Side-chain choices in a minibinder against a DUF1801 protein

The target was a bacterial DUF1801 domain-containing protein. Its binding site combined a helical surface, bearing both hydrophobic and acidic side chains, with a neighbouring loop.

Target sequence: MQWEAITLEALYDKILAAEEQMQGELWRFWQLIQIFPEKWQQTPYGKHGGGFWVVAVVGKNIIWYNDIEEGFNLSSYEQYGSFRDYWCNQDELAEPVQALLTEIKMGGGGFGQAGPPQNMYA

Starting minibinder, 68 residues: SLEEVRRIVEQIAAGLTPDEAERLRAGVEYFKANPVTPEDIVEFFKSAGVQSPNLIRAFVRALRDGKQ

The predicted pose of the binder on its target:
């Protein structure tokens, strides 16, 4: 059987199912970071499906769906619209969303031009 | 369900001007009466000023379910 890229409708079903698993701060964080899904370029694995669906962007981080391995993944990018790091996690959406939220709360990068500086030494 | 479609549309309309809400509802009536792709629905809601991807996703599912 030949592999086919996930449709937007099927991706939506996965996102909606994952949203049922999110509550409180996690759900509010997801609401802030999500985008209208976009296909971004990734070489070489993304070529057959015309890219991979990116569902969230925060700074240099993206959450995207690997429709070859059937899971959501977290990667960094240098230029909007493409990314290099290919991962094969088979996670539901809530997992990388929580991972990103946790990283941000633990002071995992240069952030917060609009807020108080995070104390890196605490 | 079409009842859920109505609820989502009214939630979106509450954040729009009366003119925007009228255009929104007219577009939704078109979607109910015609075959449309999820991509067309997304473009319509984005052009109408909707900034919440989750409401559009919920609408797409509710419309699909209501047409079956």
């Amino acid at each position: 059987m030949q592999w086919e890229a996930i449709t937007l409708e099927a991706l939506y079903d996965k996102i909606l199912a994952a949203e049922e698993q999110m509550q409180g701060e996690l759900w509010r964080f997801w609401q802030l970071i999500q985008i209208f899904p976009e296909k971004w370029q990734q070489t070489p694995y993304g070529k057959h499906g015309g890219g991979f669906w990116v569902v969230a962007v925060v700074g240099k981080n993206i959450i995207w769906y690997n429709d070859i391995e059937e899971g959501f993944n977290l990667s960094s990018y240098e230029q909007y619209g493409s990314f290099r790091d290919y991962w094969c996690n088979q996670d539901e959406l809530a997992e990388p969303v929580q991972a990103l939220l946790t990283e941000i709360k633990m002071g995992g990068g240069g952030f917060g031009q609009a807020g108080p500086p995070q104390n890196m030494y605490a | 369900s079409l009842e859920e479609v109505r609820r989502i549309v009214e939630q979106i309309a509450a954040g729009l001007t009366p003119d925007e809400a009228e255009r929104l509802r007219a577009g939704v009536e078109y979607f109910k009466a015609n075959p449309v792709t999820p991509e067309d629905i997304v473009e319509f809601f984005k052009s109408a000023g909707v900034q919440s991807p989750n409401l559009i996703r919920a609408f797409v599912r509710a419309l699909r379910d209501g047409k079956q």

The binder's third and fourth helices faced the site, covering the target's Leu8, Tyr12, Leu16 and loop residue Phe36, and reaching its acidic Glu9, Asp13 and Glu19. Each candidate was built from and compared with the current lead, initially the starting design. All structures and binding effects came from computation, not measurement.

The first candidate had alanine in place of Arg57. This binder arginine had lain against the target's Tyr12, Ile15 and Leu16, with a salt bridge to Glu19 and a hydrogen bond to Gln34. The predicted call was worse. No reliable bound arrangement emerged, plausibly because a methyl group could not replace those polar links and nothing else in this design compensated.

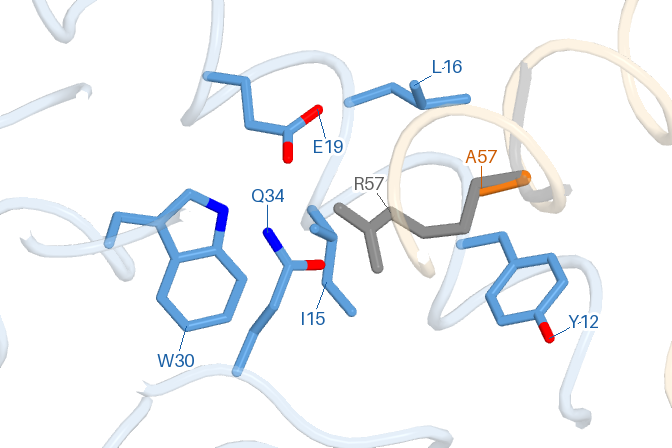
Alanine in place of Arg57 is overlaid on the earlier pose, with the old side chain gray, the new one orange, and target residues including Tyr12, Leu16 and Glu19 blue. Throughout, dashed lines are the polar contacts of just the one model drawn; the text follows the consensus of the predictions, so the two can differ.

The second candidate combined leucine in place of Pro53 with threonine in place of Arg64. The proline had rested on the target's Gln34, Ile35 and Phe36, while the arginine had formed salt bridges with its Glu9 and Asp13. This variant was expected to bind more weakly than the current lead. Its placement was uncertain, and neither mutation could be blamed individually.

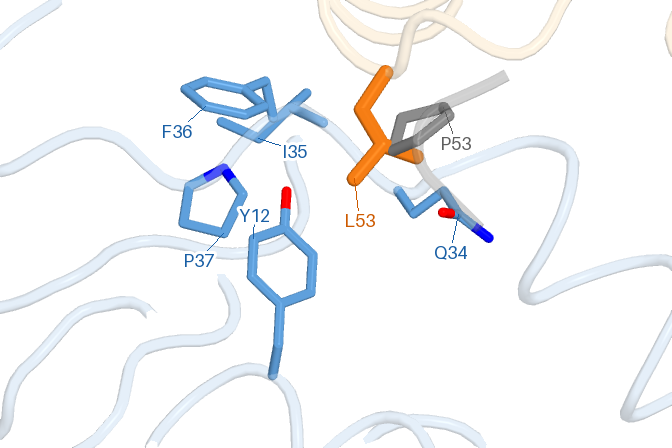
Leucine in place of Pro53 is shown beside the target's Gln34, Ile35 and Phe36.

Next came proline in place of Arg64, the partner of the target's Glu9 and Asp13. Predicted affinity worsened. The new contacts could not be established, but proline removes the positive charge and tends to disrupt helices, and either effect could have mattered.

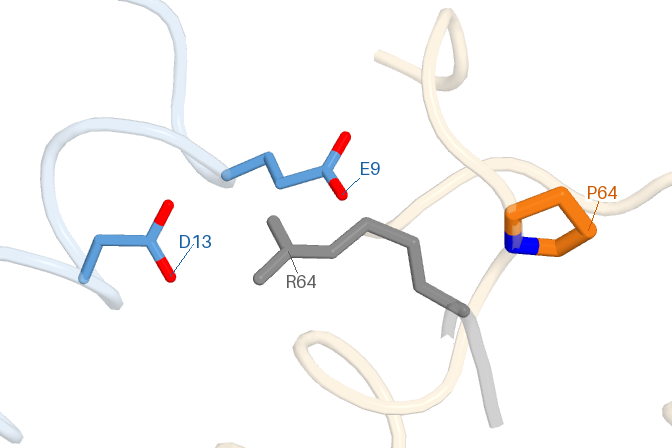
Proline in place of Arg64 is overlaid on the earlier pose near the target's Glu9 and Asp13.

The fourth candidate had glutamate in place of Asp40, which had made no consistent target contact, and alanine in place of Arg57, which had reached from the target's Tyr12 to Glu19. With these mutations, the binder was predicted to grip worse. No dependable complex was obtained, and the glutamate apparently did not make up for the missing arginine.

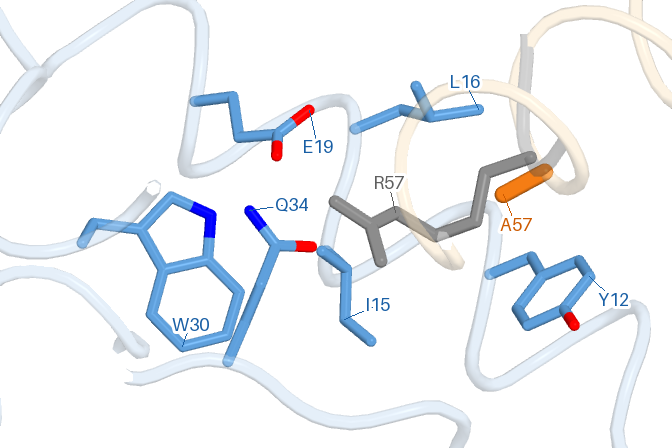
Alanine in place of Arg57 is overlaid on the earlier pose near the target's Tyr12, Glu19 and Gln34.

Alanine in place of Pro53 was then paired with phenylalanine in place of Val60. The proline had touched the target's loop, and the valine its Tyr12. For modelled binding, the pair was detrimental. The geometry was unresolved, leaving lost loop packing and crowding at Tyr12 as possible causes.

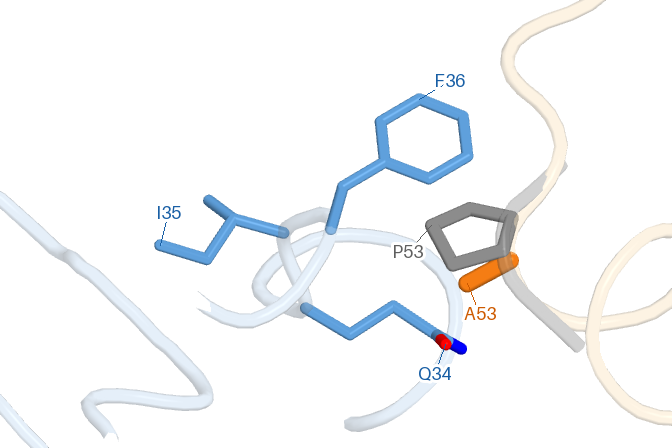
Alanine in place of Pro53 is overlaid on the earlier pose beside the target's Gln34, Ile35 and Phe36.

The sixth candidate carried histidine in place of Arg57, the salt-bridge partner of the target's Glu19. The computed verdict was worse. No trustworthy contacts could be assigned, but histidine, shorter and mostly uncharged, was probably a poor stand-in for arginine.

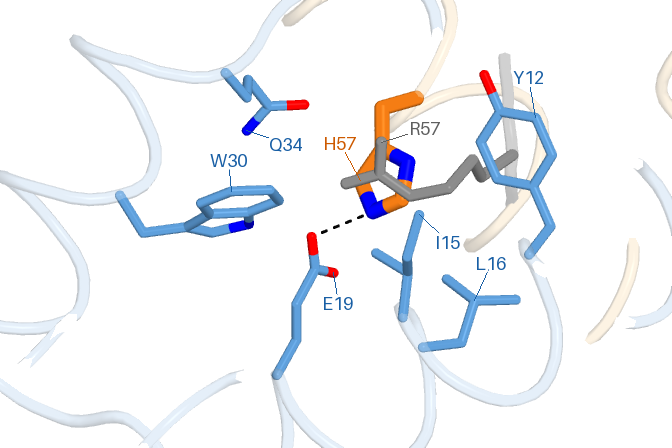
Histidine in place of Arg57 is shown with the target's Tyr12, Leu16, Glu19 and Gln34.

On the binder's third helix, isoleucine in place of Lys46 altered a side chain that had leaned on the target's Phe36. Weaker binding was expected than for the current lead. The binder could not be placed with confidence. Perhaps lysine's flexible chain met the ring in a way that a branched one could not.

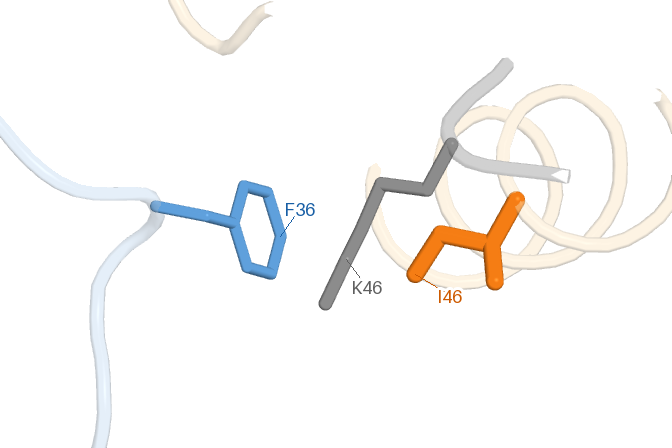
Isoleucine in place of Lys46 is shown beside the target's Phe36.

The eighth candidate had glutamine in place of Ile56, which had touched the target's Phe36 from the binder's fourth helix. Computed affinity fell. No clear binding mode emerged, though a longer side chain ending in a polar amide may have fitted poorly beside the ring.

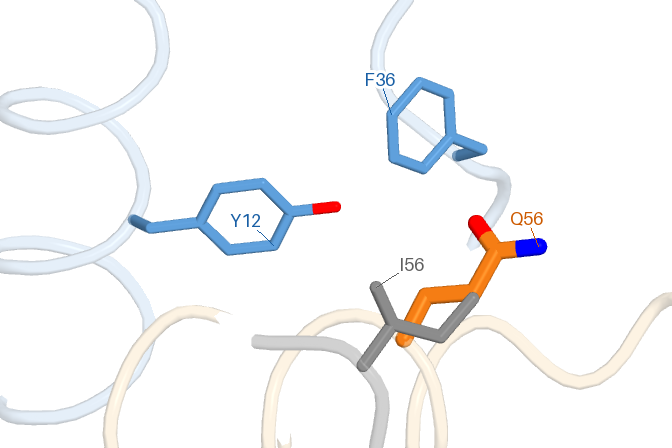
Glutamine in place of Ile56 is shown with the target's Tyr12 and Phe36.

Aspartate in place of Asn54 changed a residue that had hydrogen-bonded to the target's Gln31. With it, the binder was predicted to hold the target less well. Its position remained uncertain. Aspartate lacks asparagine's side-chain hydrogen-bond donor, and the target's nearby Glu19 may have repelled its charge.

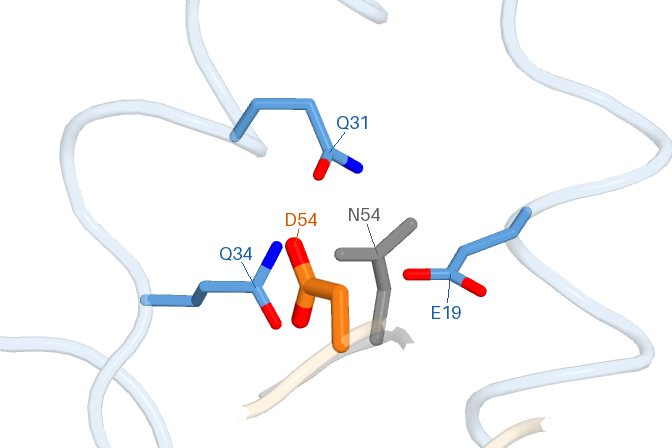
Aspartate in place of Asn54 is overlaid on the earlier pose near the target's Glu19, Gln31 and Gln34.

The tenth candidate put glutamate in place of Arg64, which had paired with the target's Glu9 and Asp13. The mutation was detrimental to predicted binding. Although no reliable structure resulted, repulsion between acids was a likely cause, and every replacement at this position had removed a complementary charge.

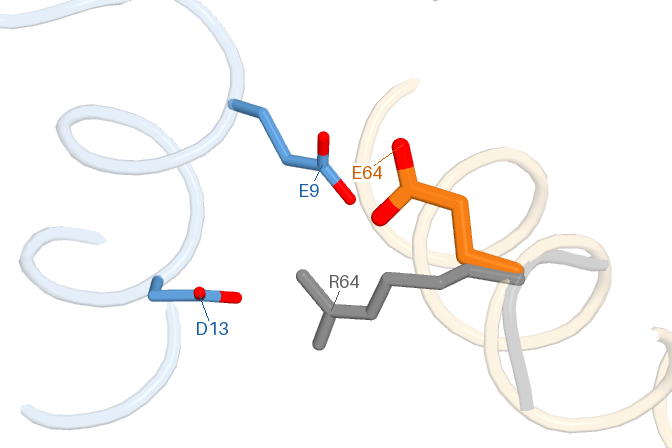
Glutamate in place of Arg64 is overlaid on the earlier pose beside the target's Glu9 and Asp13.

Next came alanine in place of Pro38, a third-helix residue that had only grazed the target's Leu8 and Glu9. The predicted call was far better, and this candidate became the current lead. Ala38 sat against both target residues, suggesting that a small side chain without proline's backbone constraint let the helix settle more snugly.

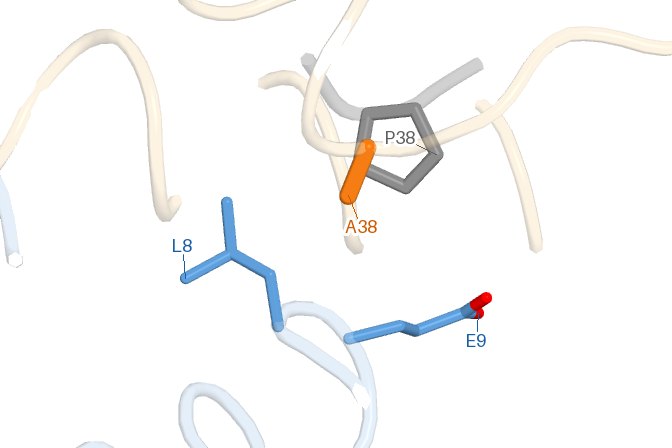
Alanine in place of Pro38 is shown with the target's Leu8 and Glu9.

The twelfth candidate combined tyrosine in place of Ala38 with tryptophan in place of Ile56. The alanine had contacted the target's Leu8 and Glu9, and the isoleucine its Phe36. This variant was expected to bind far more weakly than the current lead. It had no well-defined placement. Either large ring might have crowded the interface, but their effects could not be separated.

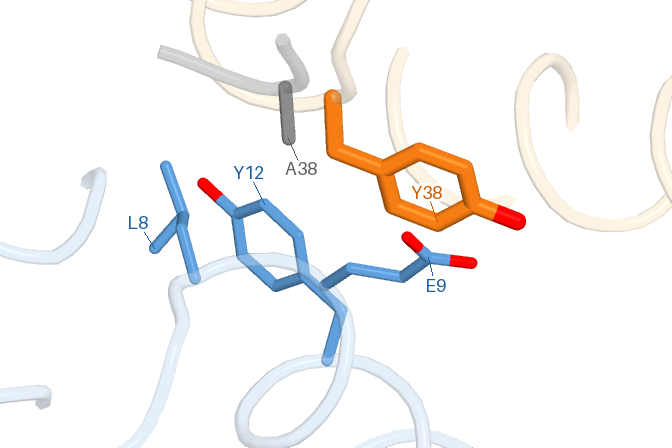
Tyrosine in place of Ala38 is shown near the target's Leu8, Glu9 and Tyr12.

Phenylalanine in place of Lys46 again changed a neighbour of the target's Phe36. Predicted affinity worsened greatly, and the new contacts were unresolved. Taken with the isoleucine result, this suggested that hydrophobicity could not substitute for lysine's flexibility or charge.

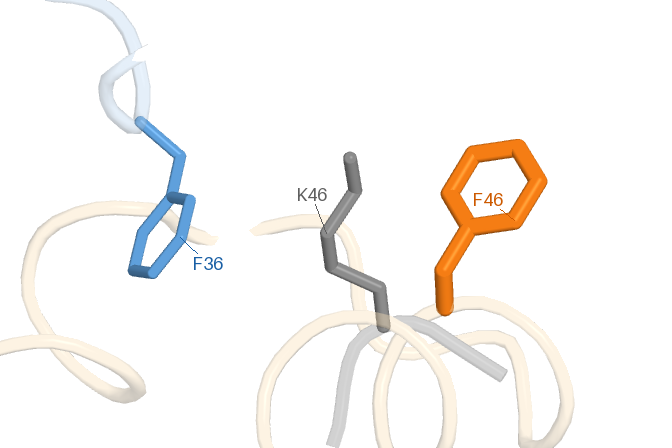
Phenylalanine in place of Lys46 is shown beside the target's Phe36.

The fourteenth candidate put alanine in place of Arg57 with Ala38 now present. The arginine had still packed against the target's helix and bonded to its Glu19 and Gln34. With this mutation, the modelled grip was far worse. No convincing complex emerged, so Ala38 apparently could not offset the loss of those links.

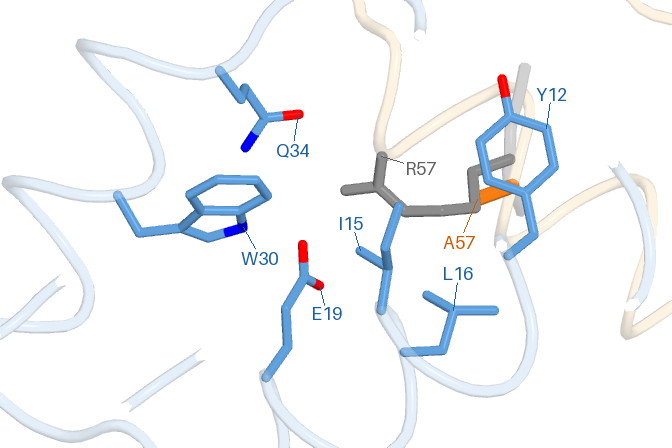
Alanine in place of Arg57 is shown with the target's Tyr12, Ile15, Leu16, Glu19 and Gln34.

Threonine in place of Ile56 altered a residue that had rested on the target's Phe36. For predicted binding it was highly beneficial, and it joined Ala38 in the current lead. Thr56 kept the Phe36 contact. Elsewhere, the binder's Val42 gained packing against the target's Leu8 and Phe36, and the binder's Glu39 gained a hydrogen bond to the Leu8 backbone. Threonine is branched like isoleucine but smaller, so it may have allowed a closer approach than glutamine or tryptophan could.

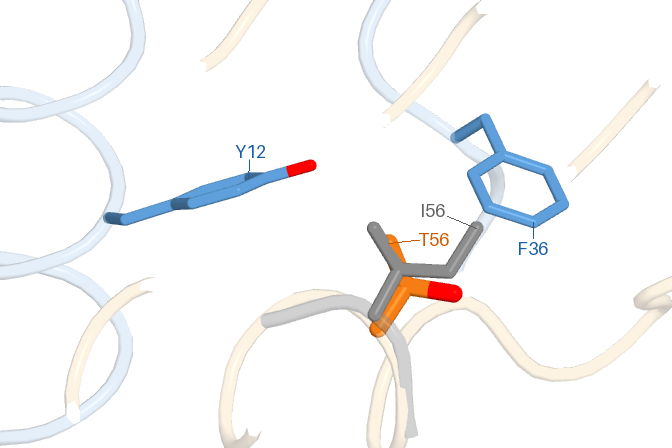
Threonine in place of Ile56 is shown with the target's Tyr12 and Phe36.

The sixteenth candidate paired alanine in place of Arg57 with lysine in place of Ala58. The arginine had engaged the target's Tyr12, Ile15, Leu16, Glu19 and Gln34, whereas Ala58 had made no consistent contact. The computed verdict was better, and both mutations were kept. Ala57 still touched the target's Tyr12 and Leu16, while Lys58 lay against Leu16 and took over the salt bridge to Glu19. The binder's Asn54 exchanged its hydrogen bond to the target's Gln31 for one to Glu19 and added a backbone hydrogen bond to Gln34, although the binder's Glu39 lost its bond to Leu8. Lysine plausibly supplied the charge missing from earlier Ala57 candidates, but neither mutation was tested alone on this lead, so the credit belonged to the pair.

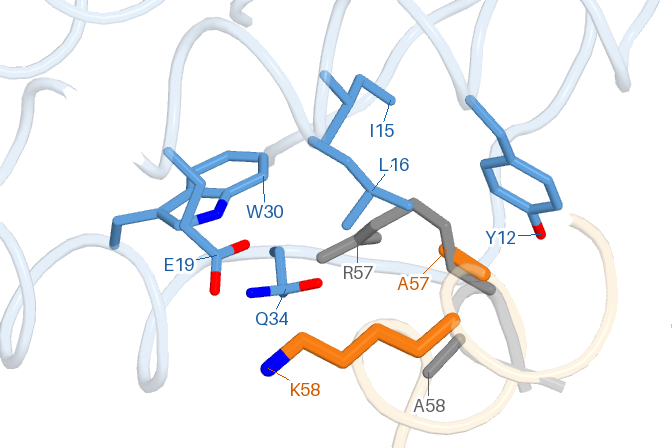
Alanine in place of Arg57 and lysine in place of Ala58 are shown with the target's Tyr12, Leu16, Glu19 and Gln34.

That candidate, carrying Ala38, Thr56, Ala57 and Lys58, was the best overall. It was predicted to bind far better than the start, with a confidently modelled interface.

Final sequence: SLEEVRRIVEQIAAGLTPDEAERLRAGVEYFKANPVTAEDIVEFFKSAGVQSPNLTAKFVRALRDGKQ

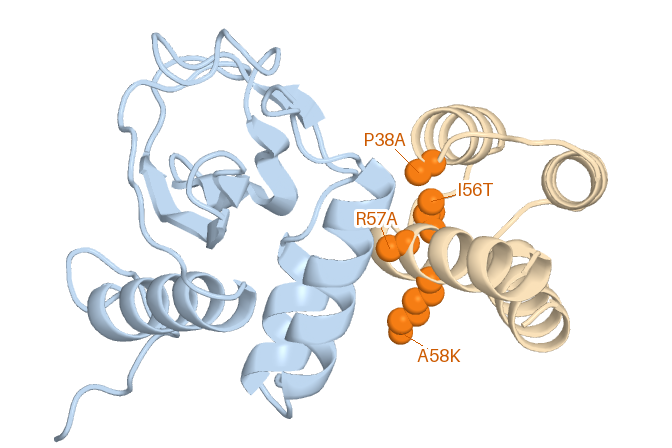
The final complex is shown with the target pale blue, the binder pale orange, and side chains that differ from the start as orange spheres.

Overall, the predictions favored compact binder side chains against the target's hydrophobic surface: Ala38 on Leu8, Val42 and Val60 on Tyr12, Thr56 on Phe36, and Pro53 along the loop. Around these, they favored keeping the binder's flexible Lys46 beside the target's Phe36 and its neutral, hydrogen-bonding Asn54. They also favored positive charge facing the target's acids, with Arg64 opposite Glu9 and Asp13, and either Arg57 or, better in the final setting, Ala57 with Lys58 near Glu19.

They disfavored leaving the target's Glu19 without a positive partner. On the binder, they also disfavored acids at 54 or 64, proline at 38 or 64, hydrophobic replacements at 46, and glutamine at 56. Large aromatics at 38, 56 and 60 and replacements for Pro53 looked unpromising too, though these were tested only alongside other mutations.